Interviewer: Which surface of the target, a PqqA binding protein from Betaproteobacteria, does this 91-residue minibinder cover?

Target sequence: MTQKIELSDIYKIAPHHRFQWEEAQNCYVILFPEGMIKLNPSAGEILNLVDGKNSVENVVTLLKEKFKDAGDIEKDIISMFEFALNKAWISKE

Starting binder: SQEDMENPGVEGYYSKRAMNDKQFLQNIKLYIAAMIKDFKKELKIGDEKTVVRKFEQTYLDVKAFYEKNGMLKKAKMFEDVYNKNKSKLLQ

Designer: It covers several strands, their adjoining loops and a nearby patch of helix. A long binder loop runs beside one strand, while the binder's helices rest on the neighbouring surface. Every structure and change in binding discussed here is a computational prediction, not a measurement.

Interviewer: What does Val10→Ile + Asp38→Phe do to the starting design?

Designer: Predicted binding is reduced. In the binder's loop, Ile10 keeps valine's contacts with target Ile37, Phe83 and Trp89. In helix 1, Phe38 gives up a salt bridge to target Arg18 and makes no steady contact in return, which is the likelier cost.

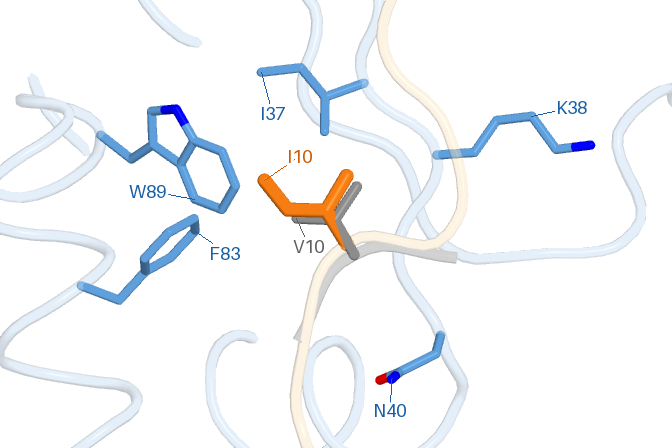
Val10→Ile near target Ile37, Phe83 and Trp89, with the old side chain gray, the new one orange and target residues blue. In every panel, a dashed line is a polar contact in that particular model; the text goes by what most predictions agree on, which may be fewer bonds.

Interviewer: And Asn7→Gly + Asn27→Phe?

Designer: This mutant is a better predicted binder and becomes the current lead. Position 27, in helix 1, trades hydrogen bonds to the backbone of target Phe32 and Pro33 for packing against target Leu31 and Gly35, a nonpolar patch that plausibly suits a ring. Loop position 7 mostly releases target Phe83. Contacts also change elsewhere, and neither edit can take sole credit.

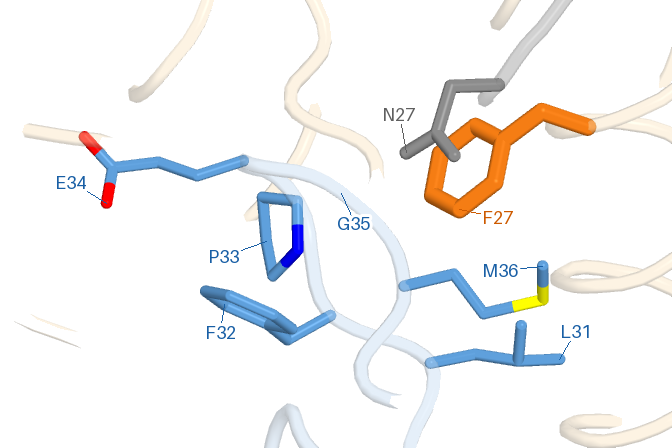
Asn27→Phe beside target Leu31, Phe32, Pro33 and Gly35.

Interviewer: How does Gly9→Asn + Val62→Lys compare with that?

Designer: Predicted affinity is far lower, and the binder has no reliable placement. In the current lead, loop residue Gly9 shares a backbone hydrogen bond with target Asn40, and Val62 in helix 2 rests on target Pro33. A side chain may crowd the first site, or a charge may suit the second poorly.

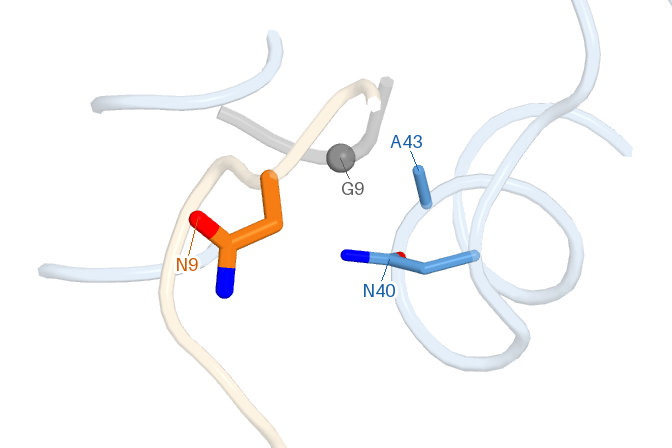
Gly9→Asn near target Asn40 and Ala43.

Interviewer: What about Gly9→Met + Met35→Asp?

Designer: The pair is expected to hurt badly, leaving the pose uncertain. It again replaces the glycine beside target Asn40, and removes a helix 1 methionine lying against target Arg18. Two setbacks involving Gly9 suggest that glycine matters, though neither isolates it.

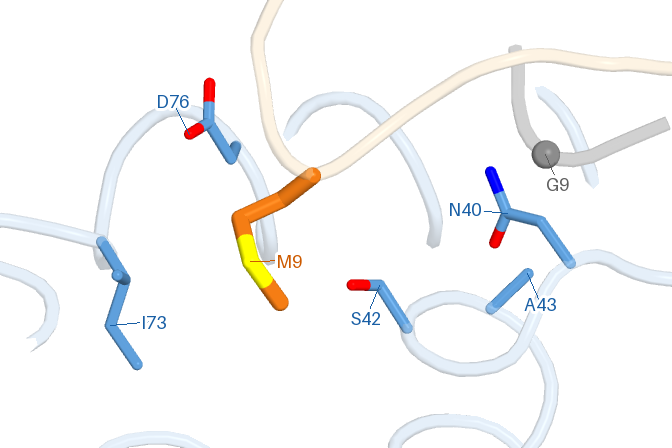
Gly9→Met, laid onto the earlier design's pose, near target Asn40, Ser42 and Ala43.

Interviewer: What happens with Gly7→Trp + Ala34→Leu?

Designer: The modelled interface deteriorates. Leu34 in helix 1 keeps alanine's contact with target Arg18 and also reaches target Gln20 and Leu31, but Trp7 finds no lasting partner. The binder shifts, and its N-terminal stretch loses contacts with target Phe32, Phe83 and Lys87, perhaps because of the added bulk.

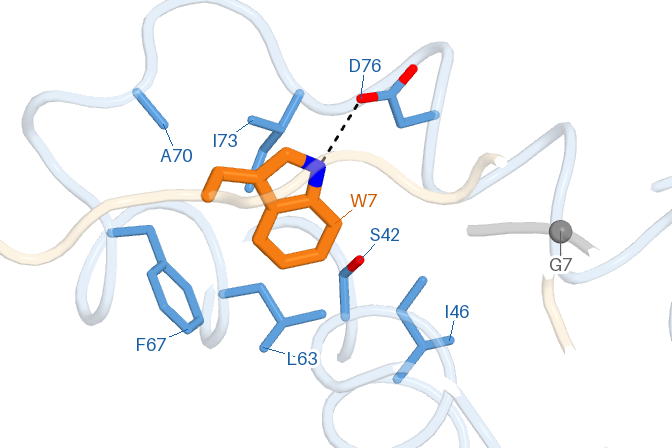
Gly7→Trp near target Ser42, Ile46 and Ile73, with the old binder laid onto the new pose.

Interviewer: And Gly7→Trp + Ala34→Glu?

Designer: That is a much poorer predicted binder, with no dependable pose. Only position 34 differs from the previous mutant, so glutamate seems less tolerated there than leucine, despite the positive charge of target Arg18 nearby.

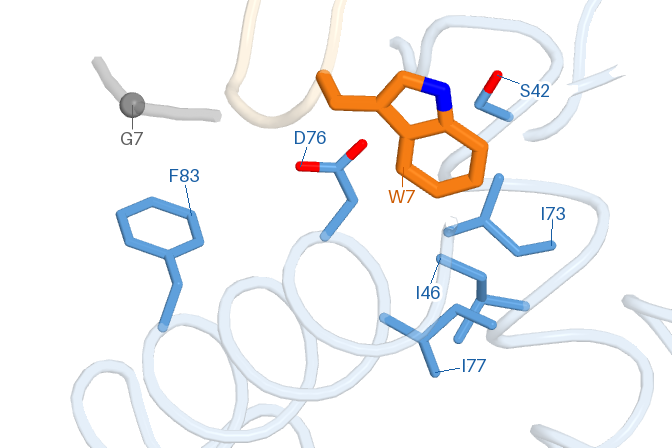
Gly7→Trp, laid onto the earlier design's pose, near target Ile46, Ile77 and Phe83.

Interviewer: How does Lys37→Arg + Val62→Ile fare?

Designer: Predicted binding is improved, and both edits carry forward. Lys37 in helix 1 has no steady partner, whereas arginine, with its broad array of donors, hydrogen bonds to target Gln20 and the backbone of target Phe19. Ile62 preserves the nonpolar contact with target Pro33, and binder Tyr31 gains a hydrogen bond to target Arg18. The added bonds may explain the gain, though isoleucine could contribute.

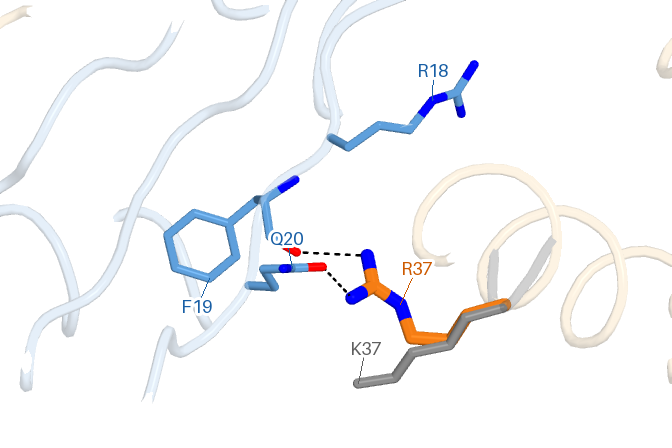
Lys37→Arg beside target Arg18, Phe19 and Gln20.

Interviewer: What does Glu11→Gln + Tyr31→Leu do?

Designer: It sharply lowers predicted affinity. Gln11 retains the loop's contacts with target Lys38, Leu39 and Asn40, so suspicion falls on helix 1. There Tyr31 lies against target His16, Arg18, Leu31 and Phe32, hydrogen bonding to the first two. Leucine, shorter and lacking a hydroxyl, only grazes that site, and neighbouring contacts disappear too.

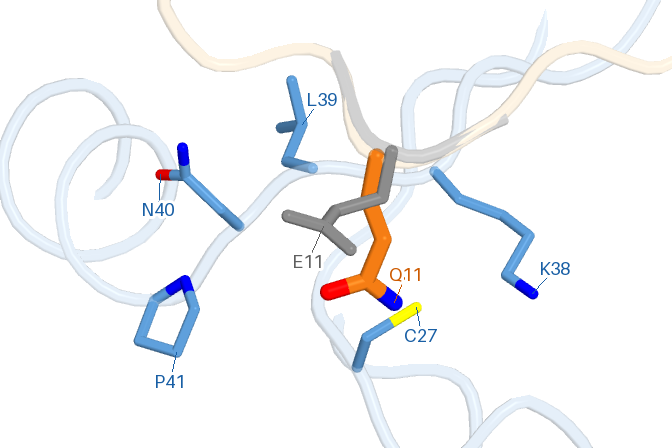
Glu11→Gln beside target Lys38, Leu39 and Asn40.

Interviewer: And Tyr13→Val + Ala34→Tyr + Met35→Trp?

Designer: Predicted binding is greatly reduced, and no pose is trustworthy. The loop loses a tyrosine that touches target Phe32 and bonds to the backbone of target Glu34, while two large rings replace smaller side chains against target Arg18. Lost packing and crowding are both plausible causes.

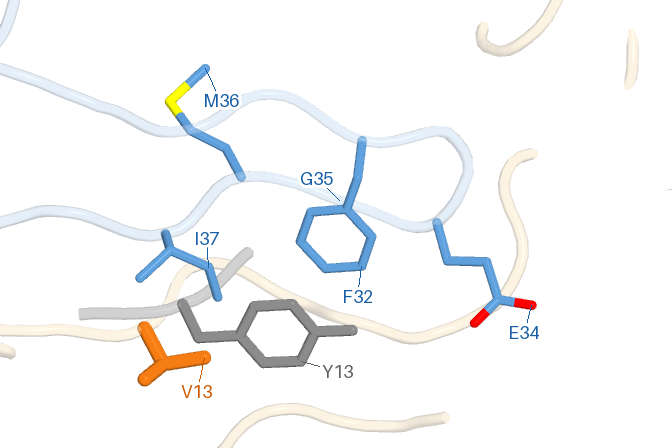
Tyr13→Val near target Phe32, Glu34 and Ile37.

Interviewer: What about Arg37→Leu + Tyr66→Phe?

Designer: This is a far poorer predicted binder, whose placement is unresolved. Leucine cannot make arginine's hydrogen bonds to target Phe19 and Gln20. Phenylalanine lacks the hydroxyl that Tyr66, in helix 2, offers to the backbone of target Pro33. Either loss could matter.

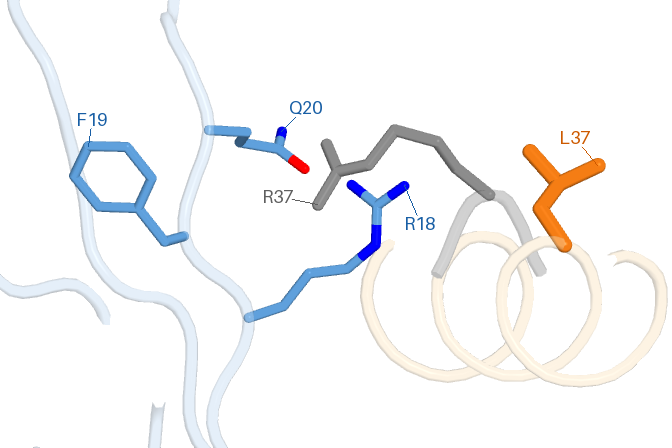
Arg37→Leu beside target Arg18, Phe19 and Gln20.

Interviewer: How does Tyr14→Phe + Phe65→Trp + Tyr66→Leu turn out?

Designer: The modelled interface deteriorates markedly. In the loop, Phe14 keeps its backbone bond with target Met36 but loses contact with target Lys38. In helix 2, Trp65 still covers target Pro33 and Glu34, while Leu66 loses tyrosine's hydrogen bond and scarcely reaches that proline. The missing tyrosines seem the likelier cause.

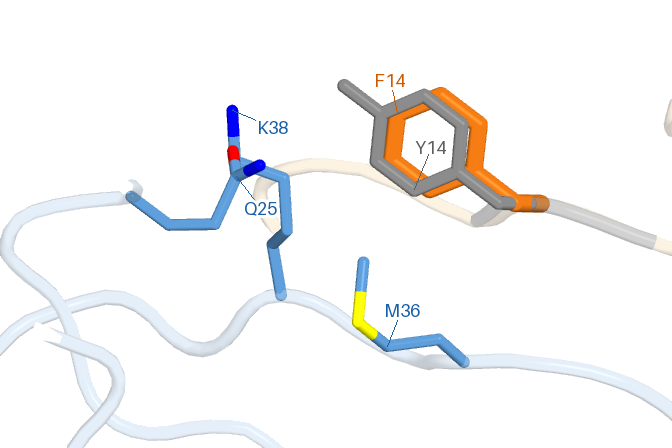
Tyr14→Phe near target Gln25, Met36 and Lys38.

Interviewer: And Gly12→Asp + Met35→Gln + Asp38→Trp?

Designer: Predicted binding is essentially unchanged, so the current lead stays. Gln35 adds a hydrogen bond to target Arg18, and Trp38 packs against that arginine in place of the salt bridge. Meanwhile the pose shifts, and loop positions 9 and 12 lose backbone bonds to target Asn40 and Lys38. Gains and losses may cancel.

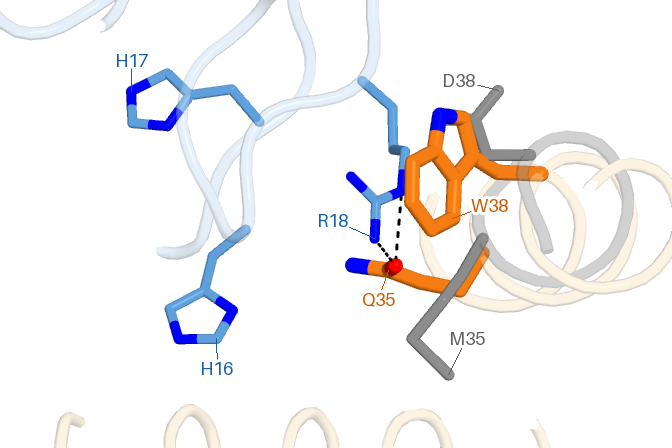
Met35→Gln + Asp38→Trp near target His16, His17 and Arg18.

Interviewer: What comes of Gly12→Trp + Tyr14→His + Met35→Glu?

Designer: Predicted affinity is much lower, without a credible pose. The edits put bulk where Gly12 bonds to target Lys38, shrink the ring lying on target Met36 and Lys38, and replace the methionine against target Arg18 with an acid. Their effects cannot be separated.

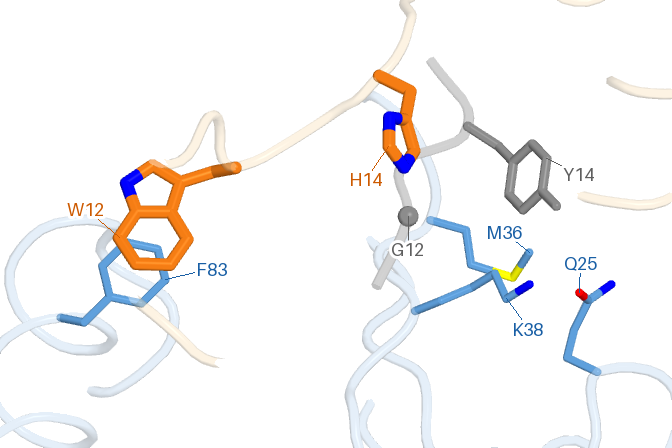
Gly12→Trp + Tyr14→His, laid onto the earlier design's pose, near target Met36, Lys38 and Phe83.

Interviewer: What about Glu11→Asp + Gly12→Pro + Lys16→Val?

Designer: The modelled interface improves, making this mutant the current lead. The contacts do not explain why. Asp11 keeps the backbone bond to target Lys38 but touches less, Pro12 loses glycine's bond to that residue, and Val16 meets target Glu34 as lysine does. Proline might stiffen the loop helpfully, but that is conjecture.

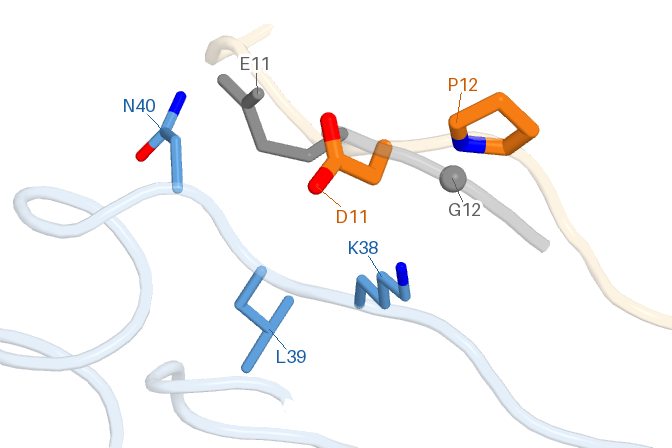
Glu11→Asp + Gly12→Pro beside target Lys38, Leu39 and Asn40.

Interviewer: And Val16→Leu + Leu30→Met?

Designer: Those edits are expected to hurt. Leu16 retains the backbone bond and packing with target Glu34, while position 30 in helix 1 moves from target Glu22 to target Leu31. Neither change offers a clear reason.

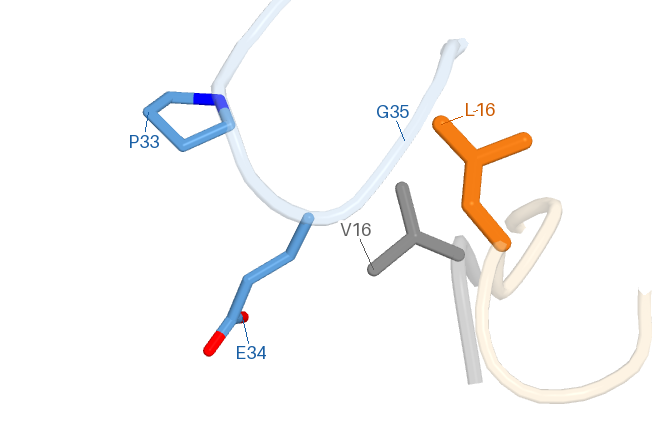
Val16→Leu beside target Pro33, Glu34 and Gly35.

Interviewer: How does Val16→Ile + Phe27→Asp + Leu30→Arg do?

Designer: Predicted binding is severely reduced. Asp27 loses the ring's packing against target Leu31 and Gly35, Arg30 only brushes target Leu31 and Met36, and Ile16 releases target Glu34. Other loop bonds go too. Charges probably fit this largely nonpolar patch poorly, though isoleucine may share the blame.

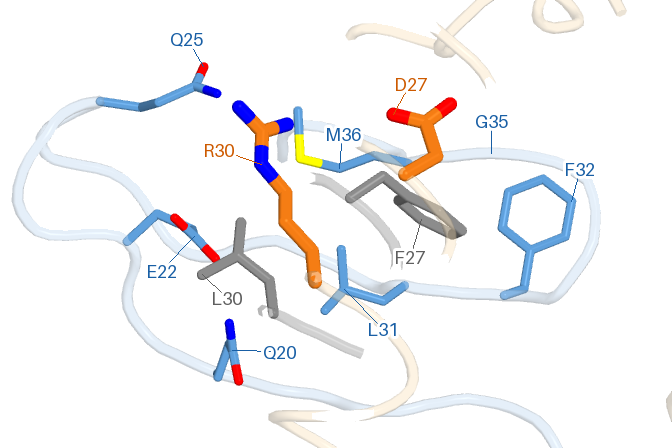
Phe27→Asp + Leu30→Arg near target Glu22, Leu31, Gly35 and Met36.

Interviewer: What about Val16→Lys + Ala34→Gln + Tyr66→Phe?

Designer: The mutant is a much poorer predicted binder and cannot be placed reliably. Earlier leads accommodate Lys16 beside target Glu34, so the stronger suspects are the larger side chain against target Arg18 and the missing hydroxyl at target Pro33.

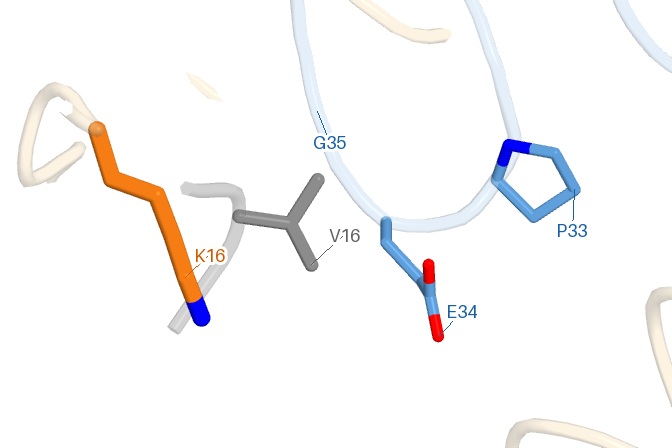
Val16→Lys, laid onto the earlier design's pose, beside target Pro33, Glu34 and Gly35.

Interviewer: And Asp11→Ala + Met35→Phe + Arg37→Met?

Designer: Predicted affinity falls steeply. Ala11 still touches target Lys38 but loses the backbone bond, Phe35 hardly meets target Arg18, and Met37 cannot replace the bonds to target Phe19 and Gln20. Losing hydrogen bonds from both loop and helix probably contributes.

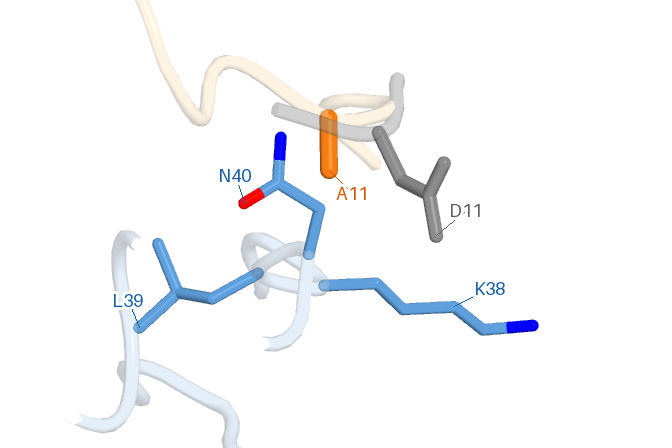
Asp11→Ala beside target Lys38, Leu39 and Asn40.

Interviewer: Which design is best overall?

Designer: The one carrying Asn7→Gly + Glu11→Asp + Gly12→Pro + Lys16→Val + Asn27→Phe + Lys37→Arg + Val62→Ile. It is a far better predicted binder than the start, with a confidently modelled interface.

Its sequence: SQEDMEGPGVDPYYSVRAMNDKQFLQFIKLYIAAMIRDFKKELKIGDEKTVVRKFEQTYLDIKAFYEKNGMLKKAKMFEDVYNKNKSKLLQ

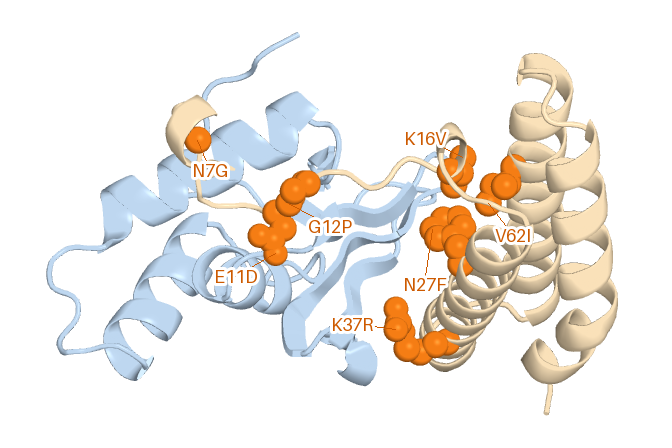
The whole final complex, with the target pale blue, the binder pale orange and side chains that differ from the start as orange spheres.

Interviewer: So what does this target want from a binder?

Designer: The predictions favor a loop whose backbone bonds to target Glu34, Met36, Lys38 and Asn40. That loop carries glycine at 9, tyrosines at 13 and 14, and a nonpolar side chain at 10 against target Phe83 and Trp89.

In helix 1, they favor phenylalanine at 27 over target Leu31 and Gly35, tyrosine at 31 bonding to target His16 and Arg18, and arginine at 37 reaching target Phe19 and Gln20. Binder Ala34, Met35 and Asp38 surround target Arg18, although Gln35 and Trp38 are tolerated in one combination. In helix 2, nonpolar Ile62, aromatic Phe65 and hydrogen-bonding Tyr66 gather around target Pro33.

Because the edits come in groups, these individual preferences are inferences. The predictions argue against replacing Gly9, enlarging Ala34, putting charges at 27, 30 or 62 or acids at 35, and stripping the hydrogen-bonding groups from binder Tyr31, Arg37 or Tyr66.